# Minibinder substitutions at the surface of nitrogen regulatory protein P-II

Target, nitrogen regulatory protein P-II from Acaryochloris: MAQMRTITAFIRPQQCDQVKLVLVQLGIIDITLSDVKGFGRQQGSLQQYRGSDAEIRLHRKLKVEVKVDEEMVAPVVEKITFAARTGQVGDGKIFVSPLQKVVQVRTGEERVELA

Starting minibinder, 64 residues: MKEYSRDAFIPIDATDEQTNELEELLLNADRKYKREEELAKALRRAKEIIIEKYGINPDVFLLN

The site centred on the target strand running from Asp35 to Gln42. In the starting design, binder Ala8, Ile10 and Ile12 formed backbone hydrogen bonds with target Phe39, Lys37 and Asp35, respectively. The binder's first helix lay across target Phe39, while its two strands reached a patch containing target Phe10, Phe95, Lys63 and Lys93.

All structures and binding effects described here were predicted by computation, not measured.

## 1. F9S + E23Q

F9S + E23Q gave a large predicted loss against the starting design. Binder Phe9, on the first strand, had rested against target Phe10, Val36 and Gly38, and binder Glu23, on the first helix, against target Phe39. The mutant could not be placed reliably. Removing a ring from a hydrophobic patch is a plausible cause, although the two substitutions were not separated.

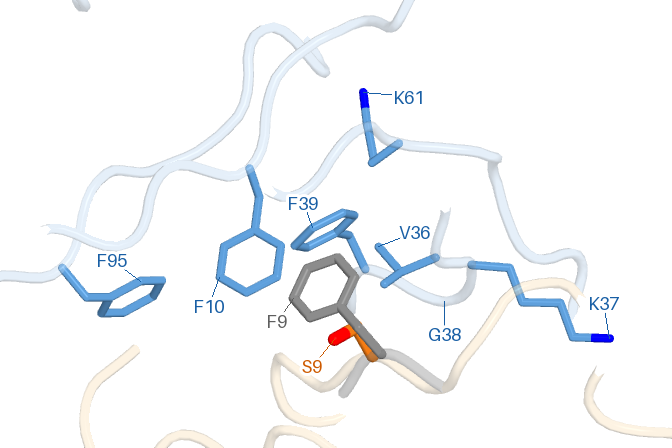
F9S near target Phe10, Val36 and Gly38, with the old side chain gray, the new one orange and target residues blue. Dashes in these pictures mark polar contacts in a single prediction; the text counts only contacts that most of the models share.

## 2. A8L + L63H

With A8L + L63H, the modelled interface deteriorated sharply. Binder Ala8 had lain against its backbone partner, target Phe39, and binder Leu63 on the second strand had touched target Phe95. No dependable arrangement emerged for the mutant. Leucine may have crowded the paired strands, or the more polar histidine may have suited the aromatic patch poorly.

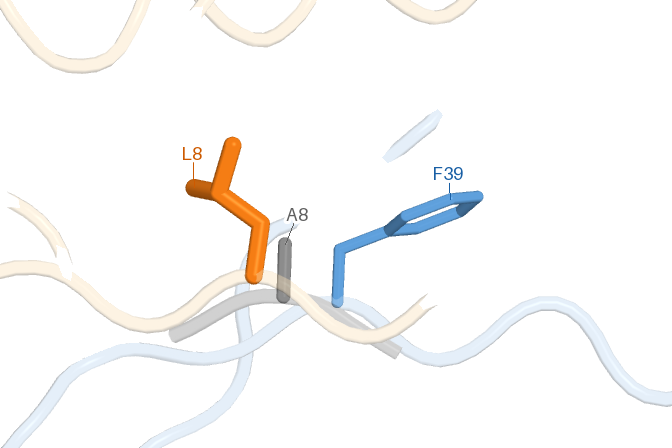
A8L beside target Phe39.

## 3. A14M + T15Y

A14M + T15Y was far inferior by the score, so the starting design stayed. In the loop after the binder's first strand, Ala14 had made a backbone hydrogen bond to target Lys37, while binder Thr15 had no lasting contact. Larger side chains might have distorted this loop, but the mutant's position was too uncertain to tell.

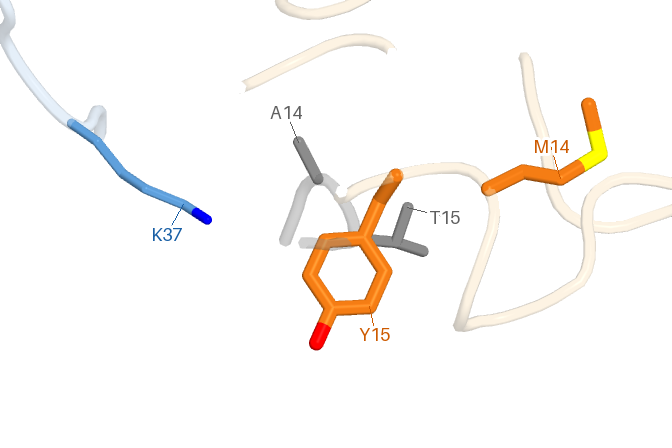
A14M + T15Y near target Lys37, with the mutant laid onto the earlier design's pose.

## 4. E3K + R6I

The predicted effect of E3K + R6I was positive, and this mutant became the best design so far. Binder Arg6 on the first strand had sat near target Arg41, and binder Glu3 in the preceding loop had grazed target Gln43. Neither replacement held a persistent contact. Relief of repulsion between the arginines could explain the gain, though the charge reversal at binder position 3 may have contributed.

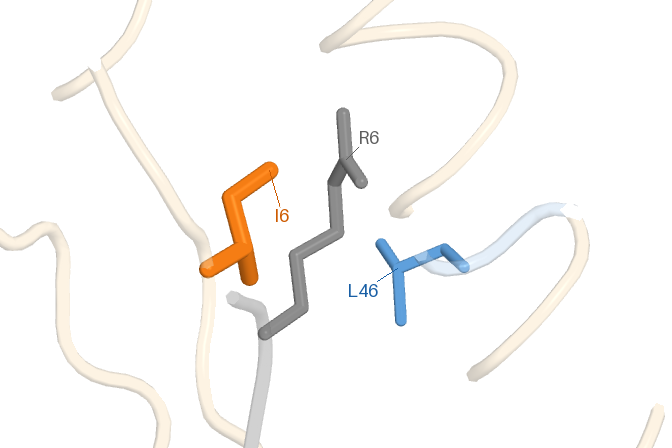
R6I shown with target Leu46.

## 5. E23L + F61Y

E23L + F61Y improved the modelled interface, and both substitutions were carried forward. The partners were unchanged: binder Leu23 met target Phe39, and binder Tyr61 on the second strand met target Phe10 and Phe95. Leucine plausibly suited an aromatic neighbour better than charged glutamate, while tyrosine preserved a ring against the two phenylalanines. Neither substitution could be credited alone.

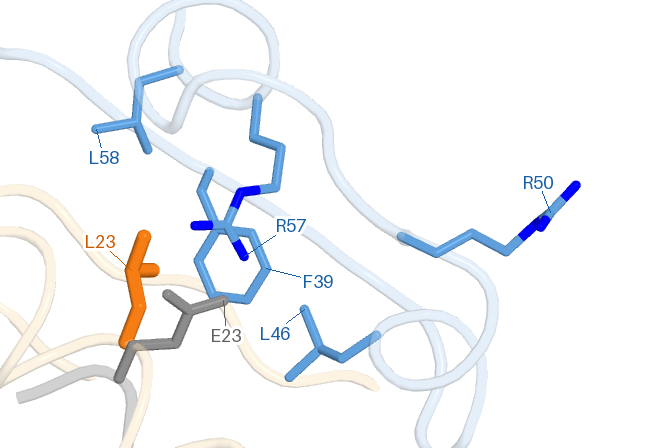
E23L with target Phe39, Leu46 and Leu58.

## 6. L39S + Y61L

L39S + Y61L was inferior by the score to the best design so far. Binder Leu61 still reached target Phe95 but lost target Phe10, although binder Phe9 picked up target Lys61. Binder position 39, on the second helix, had no regular target partner before or after. The loss may reflect poorer coverage of the aromatic patch, or a helix destabilized by serine.

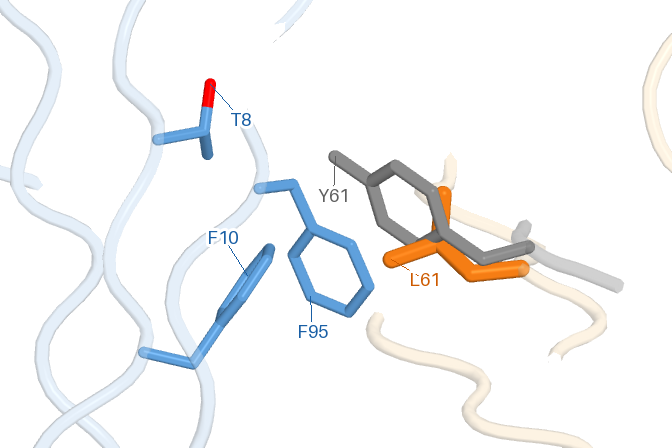
Y61L with target Thr8, Phe10 and Phe95.

## 7. A8S + R31M

A large predicted loss followed A8S + R31M. Binder Ala8 had paired with target Phe39, and binder Arg31 on the first helix had touched target Gln47. The new complex was too uncertain for its contacts to explain the result. Both replacements of binder Ala8 appeared in poor mutants, suggesting a preference for a small nonpolar residue, but each came with another substitution.

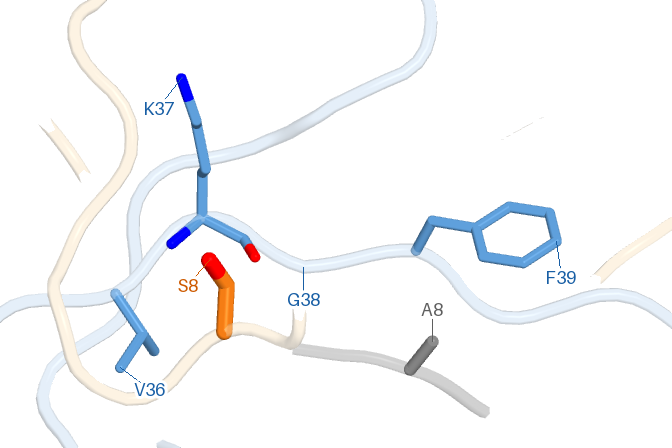
A8S beside target Val36 to Phe39, with the mutant laid onto the earlier design's pose.

## 8. L27I + D30L

L27I + D30L was superior by the score and became the best design so far. On the binder's first helix, Asp30 had only skimmed target Gly44 and Leu46. Its leucine replacement lay against target Arg41, Gln43 and Leu46, with a backbone hydrogen bond to Gln43. Binder Ile27 kept target Leu46 and added target Tyr49.

Elsewhere, binder Ile6 gained target Phe39, and binder Leu63 lost target Phe95. A broader nonpolar face on the helix probably accounted for the pair's benefit.

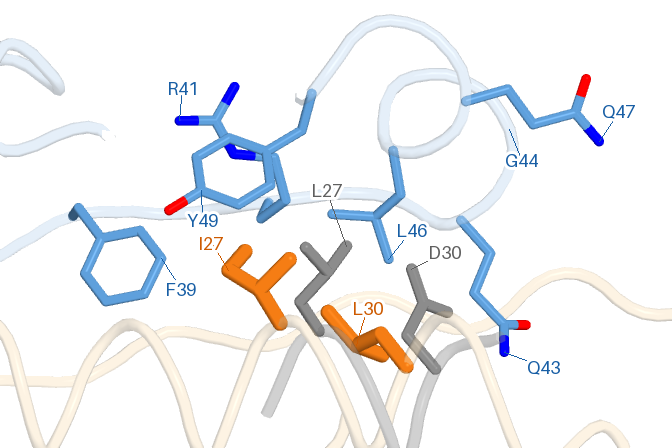
L27I + D30L with target Arg41, Gln43, Leu46 and Tyr49.

## 9. I12R + R31K

The predicted effect of I12R + R31K was neutral, and neither was kept. Binder Arg12, in the loop, preserved the backbone pairing with target Asp35 and added a salt bridge to it, but also sat near positively charged target Arg60. Attraction and repulsion may have cancelled. Binder Lys31 met target Leu46 more fully than arginine had, while binder Ile27 lost target Tyr49.

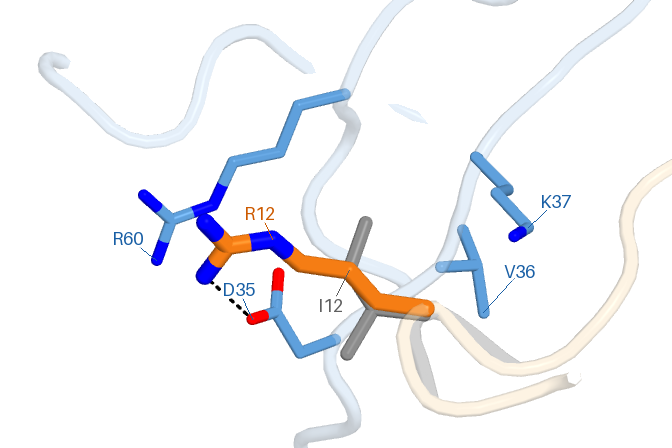
I12R with target Asp35, Val36, Lys37 and Arg60.

## 10. F9V + T19F

The modelled interface deteriorated greatly with F9V + T19F. Binder Val9 retained target Phe10 and Val36 but no longer reached Gly38. On the first helix, binder Phe19 gave up threonine's hydrogen bond to target Lys37 and touched target Phe39 and Leu58 instead. Binder Ile6 also lost target Phe39. The shorter strand residue, the missing hydrogen bond or both could have been responsible.

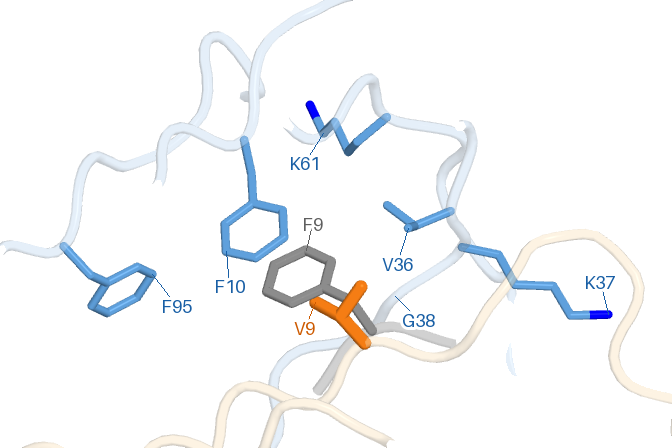
F9V with target Phe10, Val36 and Gly38.

## 11. I27L + A42V

I27L + A42V was about level with the best design so far and was not adopted. Binder Leu27 kept target Tyr49 and exchanged target Leu46 for Phe39 and Arg41, while binder Ile6 lost target Phe39. On the second helix, binder Val42 had no stable target contact, like the alanine before it. One set of contacts apparently served about as well as the other.

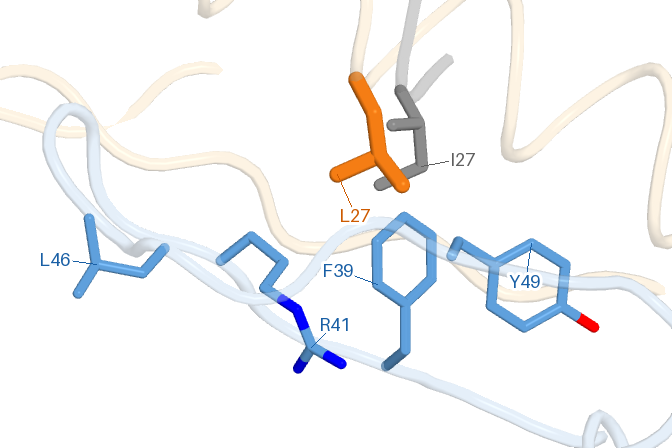
I27L with target Phe39, Arg41, Leu46 and Tyr49.

## 12. F9Y + I27L

F9Y + I27L brought no clear predicted gain or loss, and was not retained. Binder Tyr9 covered target Phe10, Val36 and Gly38 as phenylalanine had, suggesting room for a hydroxyl on the ring. Binder Leu27 this time met target Phe39, Arg41, Asp53 and Ile56 in place of Leu46 and Tyr49, and binder Lys3 reached target Gln43.

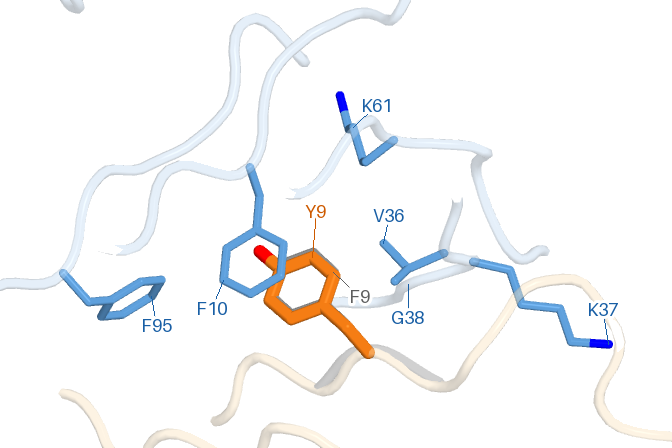
F9Y with target Phe10, Val36 and Gly38.

## 13. D7L + N20L

D7L + N20L was roughly equivalent by the score, leaving the best design so far in place. On the first strand, binder Leu7 still touched target Lys93 and Phe95 but lacked aspartate's salt bridge to Lys93. Binder position 20, on the first helix, remained without a consistent partner. New contacts from binder Phe9 to target Lys61 and binder Leu63 to target Phe95 may have compensated, or the salt bridge may have contributed little.

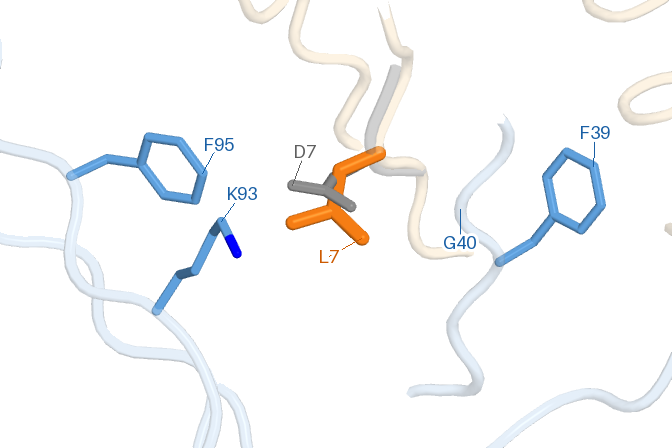
D7L with target Lys93 and Phe95.

## 14. L23R + Y61R

For L23R + Y61R, the predicted effect was negative. Binder Arg23 kept target Phe39 and Ile56 but lost Leu58, and binder Arg61 kept target Phe95 but lost Phe10. Binder Thr19 gained target Leu58 while losing its hydrogen bond to target Lys37. Charged side chains probably fitted these hydrophobic patches poorly. As with Y61L, removing the ring coincided with losing target Phe10.

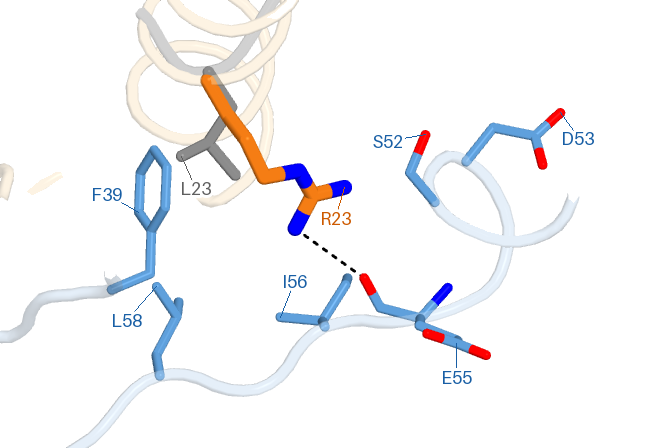
L23R with target Phe39, Ile56 and Leu58.

## 15. T19R + E24N

T19R + E24N produced a large predicted loss. Where binder Thr19 had hydrogen-bonded to target Lys37, arginine placed a like charge. Binder Ile10 lost its packing against that lysine and binder Ala14 its hydrogen bond to it, while binder Ile6 lost target Phe39. Binder Asn24, on the first helix, gave up only a faint contact with target Tyr49. Repulsion around the lysine seems the likelier cause, although it was not isolated.

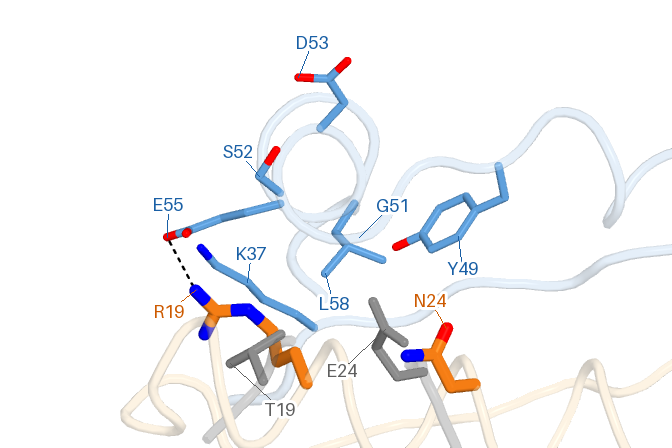
T19R + E24N with target Lys37, Tyr49 and Leu58.

## 16. F9Y + R31K

With F9Y + R31K, the modelled interface held about steady, and the pair was not carried forward. Binder Tyr9 again preserved the contacts with target Phe10, Val36 and Gly38. Binder Lys31 settled against target Leu46, where arginine had merely brushed target Leu46 and Tyr49. Conserving both the ring and the charge probably explains why so little changed.

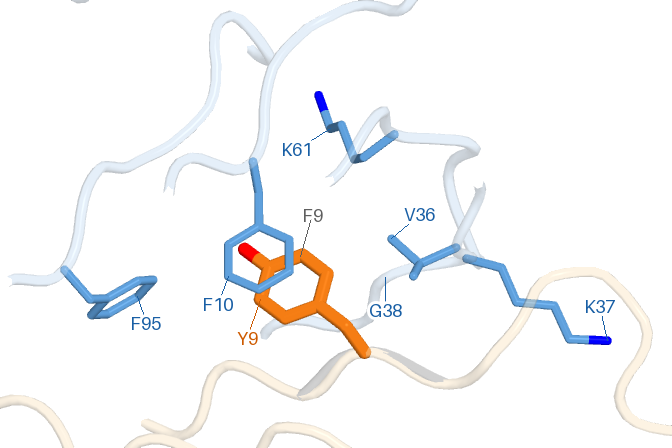
F9Y among target Phe10, Val36, Gly38 and Phe95.

## 17. F9T + P11W

By the score, F9T + P11W was far inferior to the best design so far. Binder Phe9 had spanned target Phe10, Val36 and Gly38, while binder Pro11 on the same strand had lightly touched target Asp35 to Lys37. The mutant yielded no trustworthy placement. The result fitted a need for a ring at binder position 9, but bulky tryptophan could also have disrupted strand pairing.

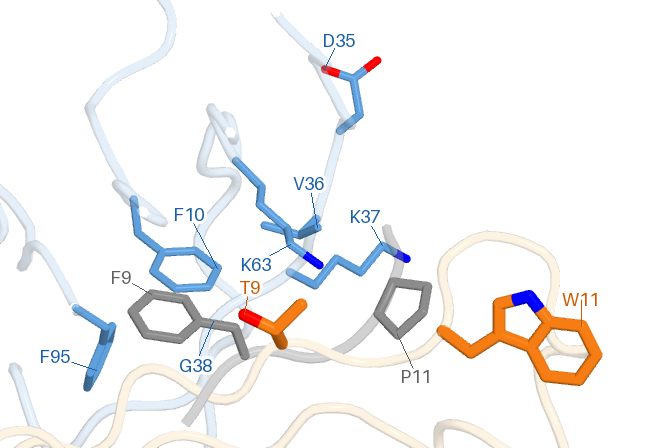
F9T + P11W with target Phe10 and Asp35 to Gly38.

## The resulting design and what the target favors

The best design overall was mutant 8, carrying E3K + R6I + E23L + L27I + D30L + F61Y. It was far superior to the start by the score, and its interface was predicted with confidence.

Final sequence: MKKYSIDAFIPIDATDEQTNELLELLINALRKYKREEELAKALRRAKEIIIEKYGINPDVYLLN

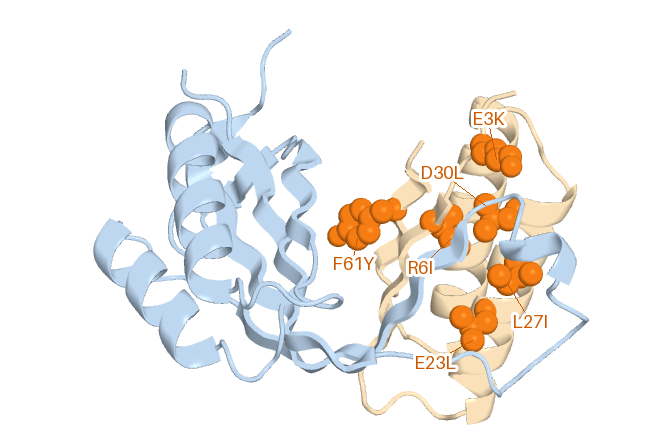
The whole final complex, with the target pale blue, the binder pale orange and side chains that differ from the start as orange spheres.

The predictions favored a binder that paired its backbone along the target, through binder positions 4, 6, 8, 10 and 12 opposite target Gln43, Arg41, Phe39, Lys37 and Asp35. Beside this pairing, they favored aromatic rings: phenylalanine or tyrosine at binder position 9 over target Phe10, Val36 and Gly38, and a ring such as tyrosine at binder position 61 across target Phe10 and Phe95.

On the binder's first helix, the favored pattern was a small hydrogen-bonding threonine at 19, facing target Lys37, followed by aliphatic residues. Binder Leu23 covered target Phe39, Ile56 and Leu58, and binder Leu30 covered target Arg41, Gln43 and Leu46. Binder position 27 accepted isoleucine or leucine, and binder positions 7, 12 and 31 also tolerated some change. Mutants that added or removed a salt bridge at 12 or 7 showed no net predicted effect.

Because substitutions came in pairs, the cautions are inferences. The predictions disfavored positive charge at binder positions 6 and 19, near target Arg41 and Lys37, and charged residues at binder positions 23 and 61. They also disfavored mutants that removed either interface ring, replaced binder Ala8, or added bulk at binder positions 11, 14, 15 or 19.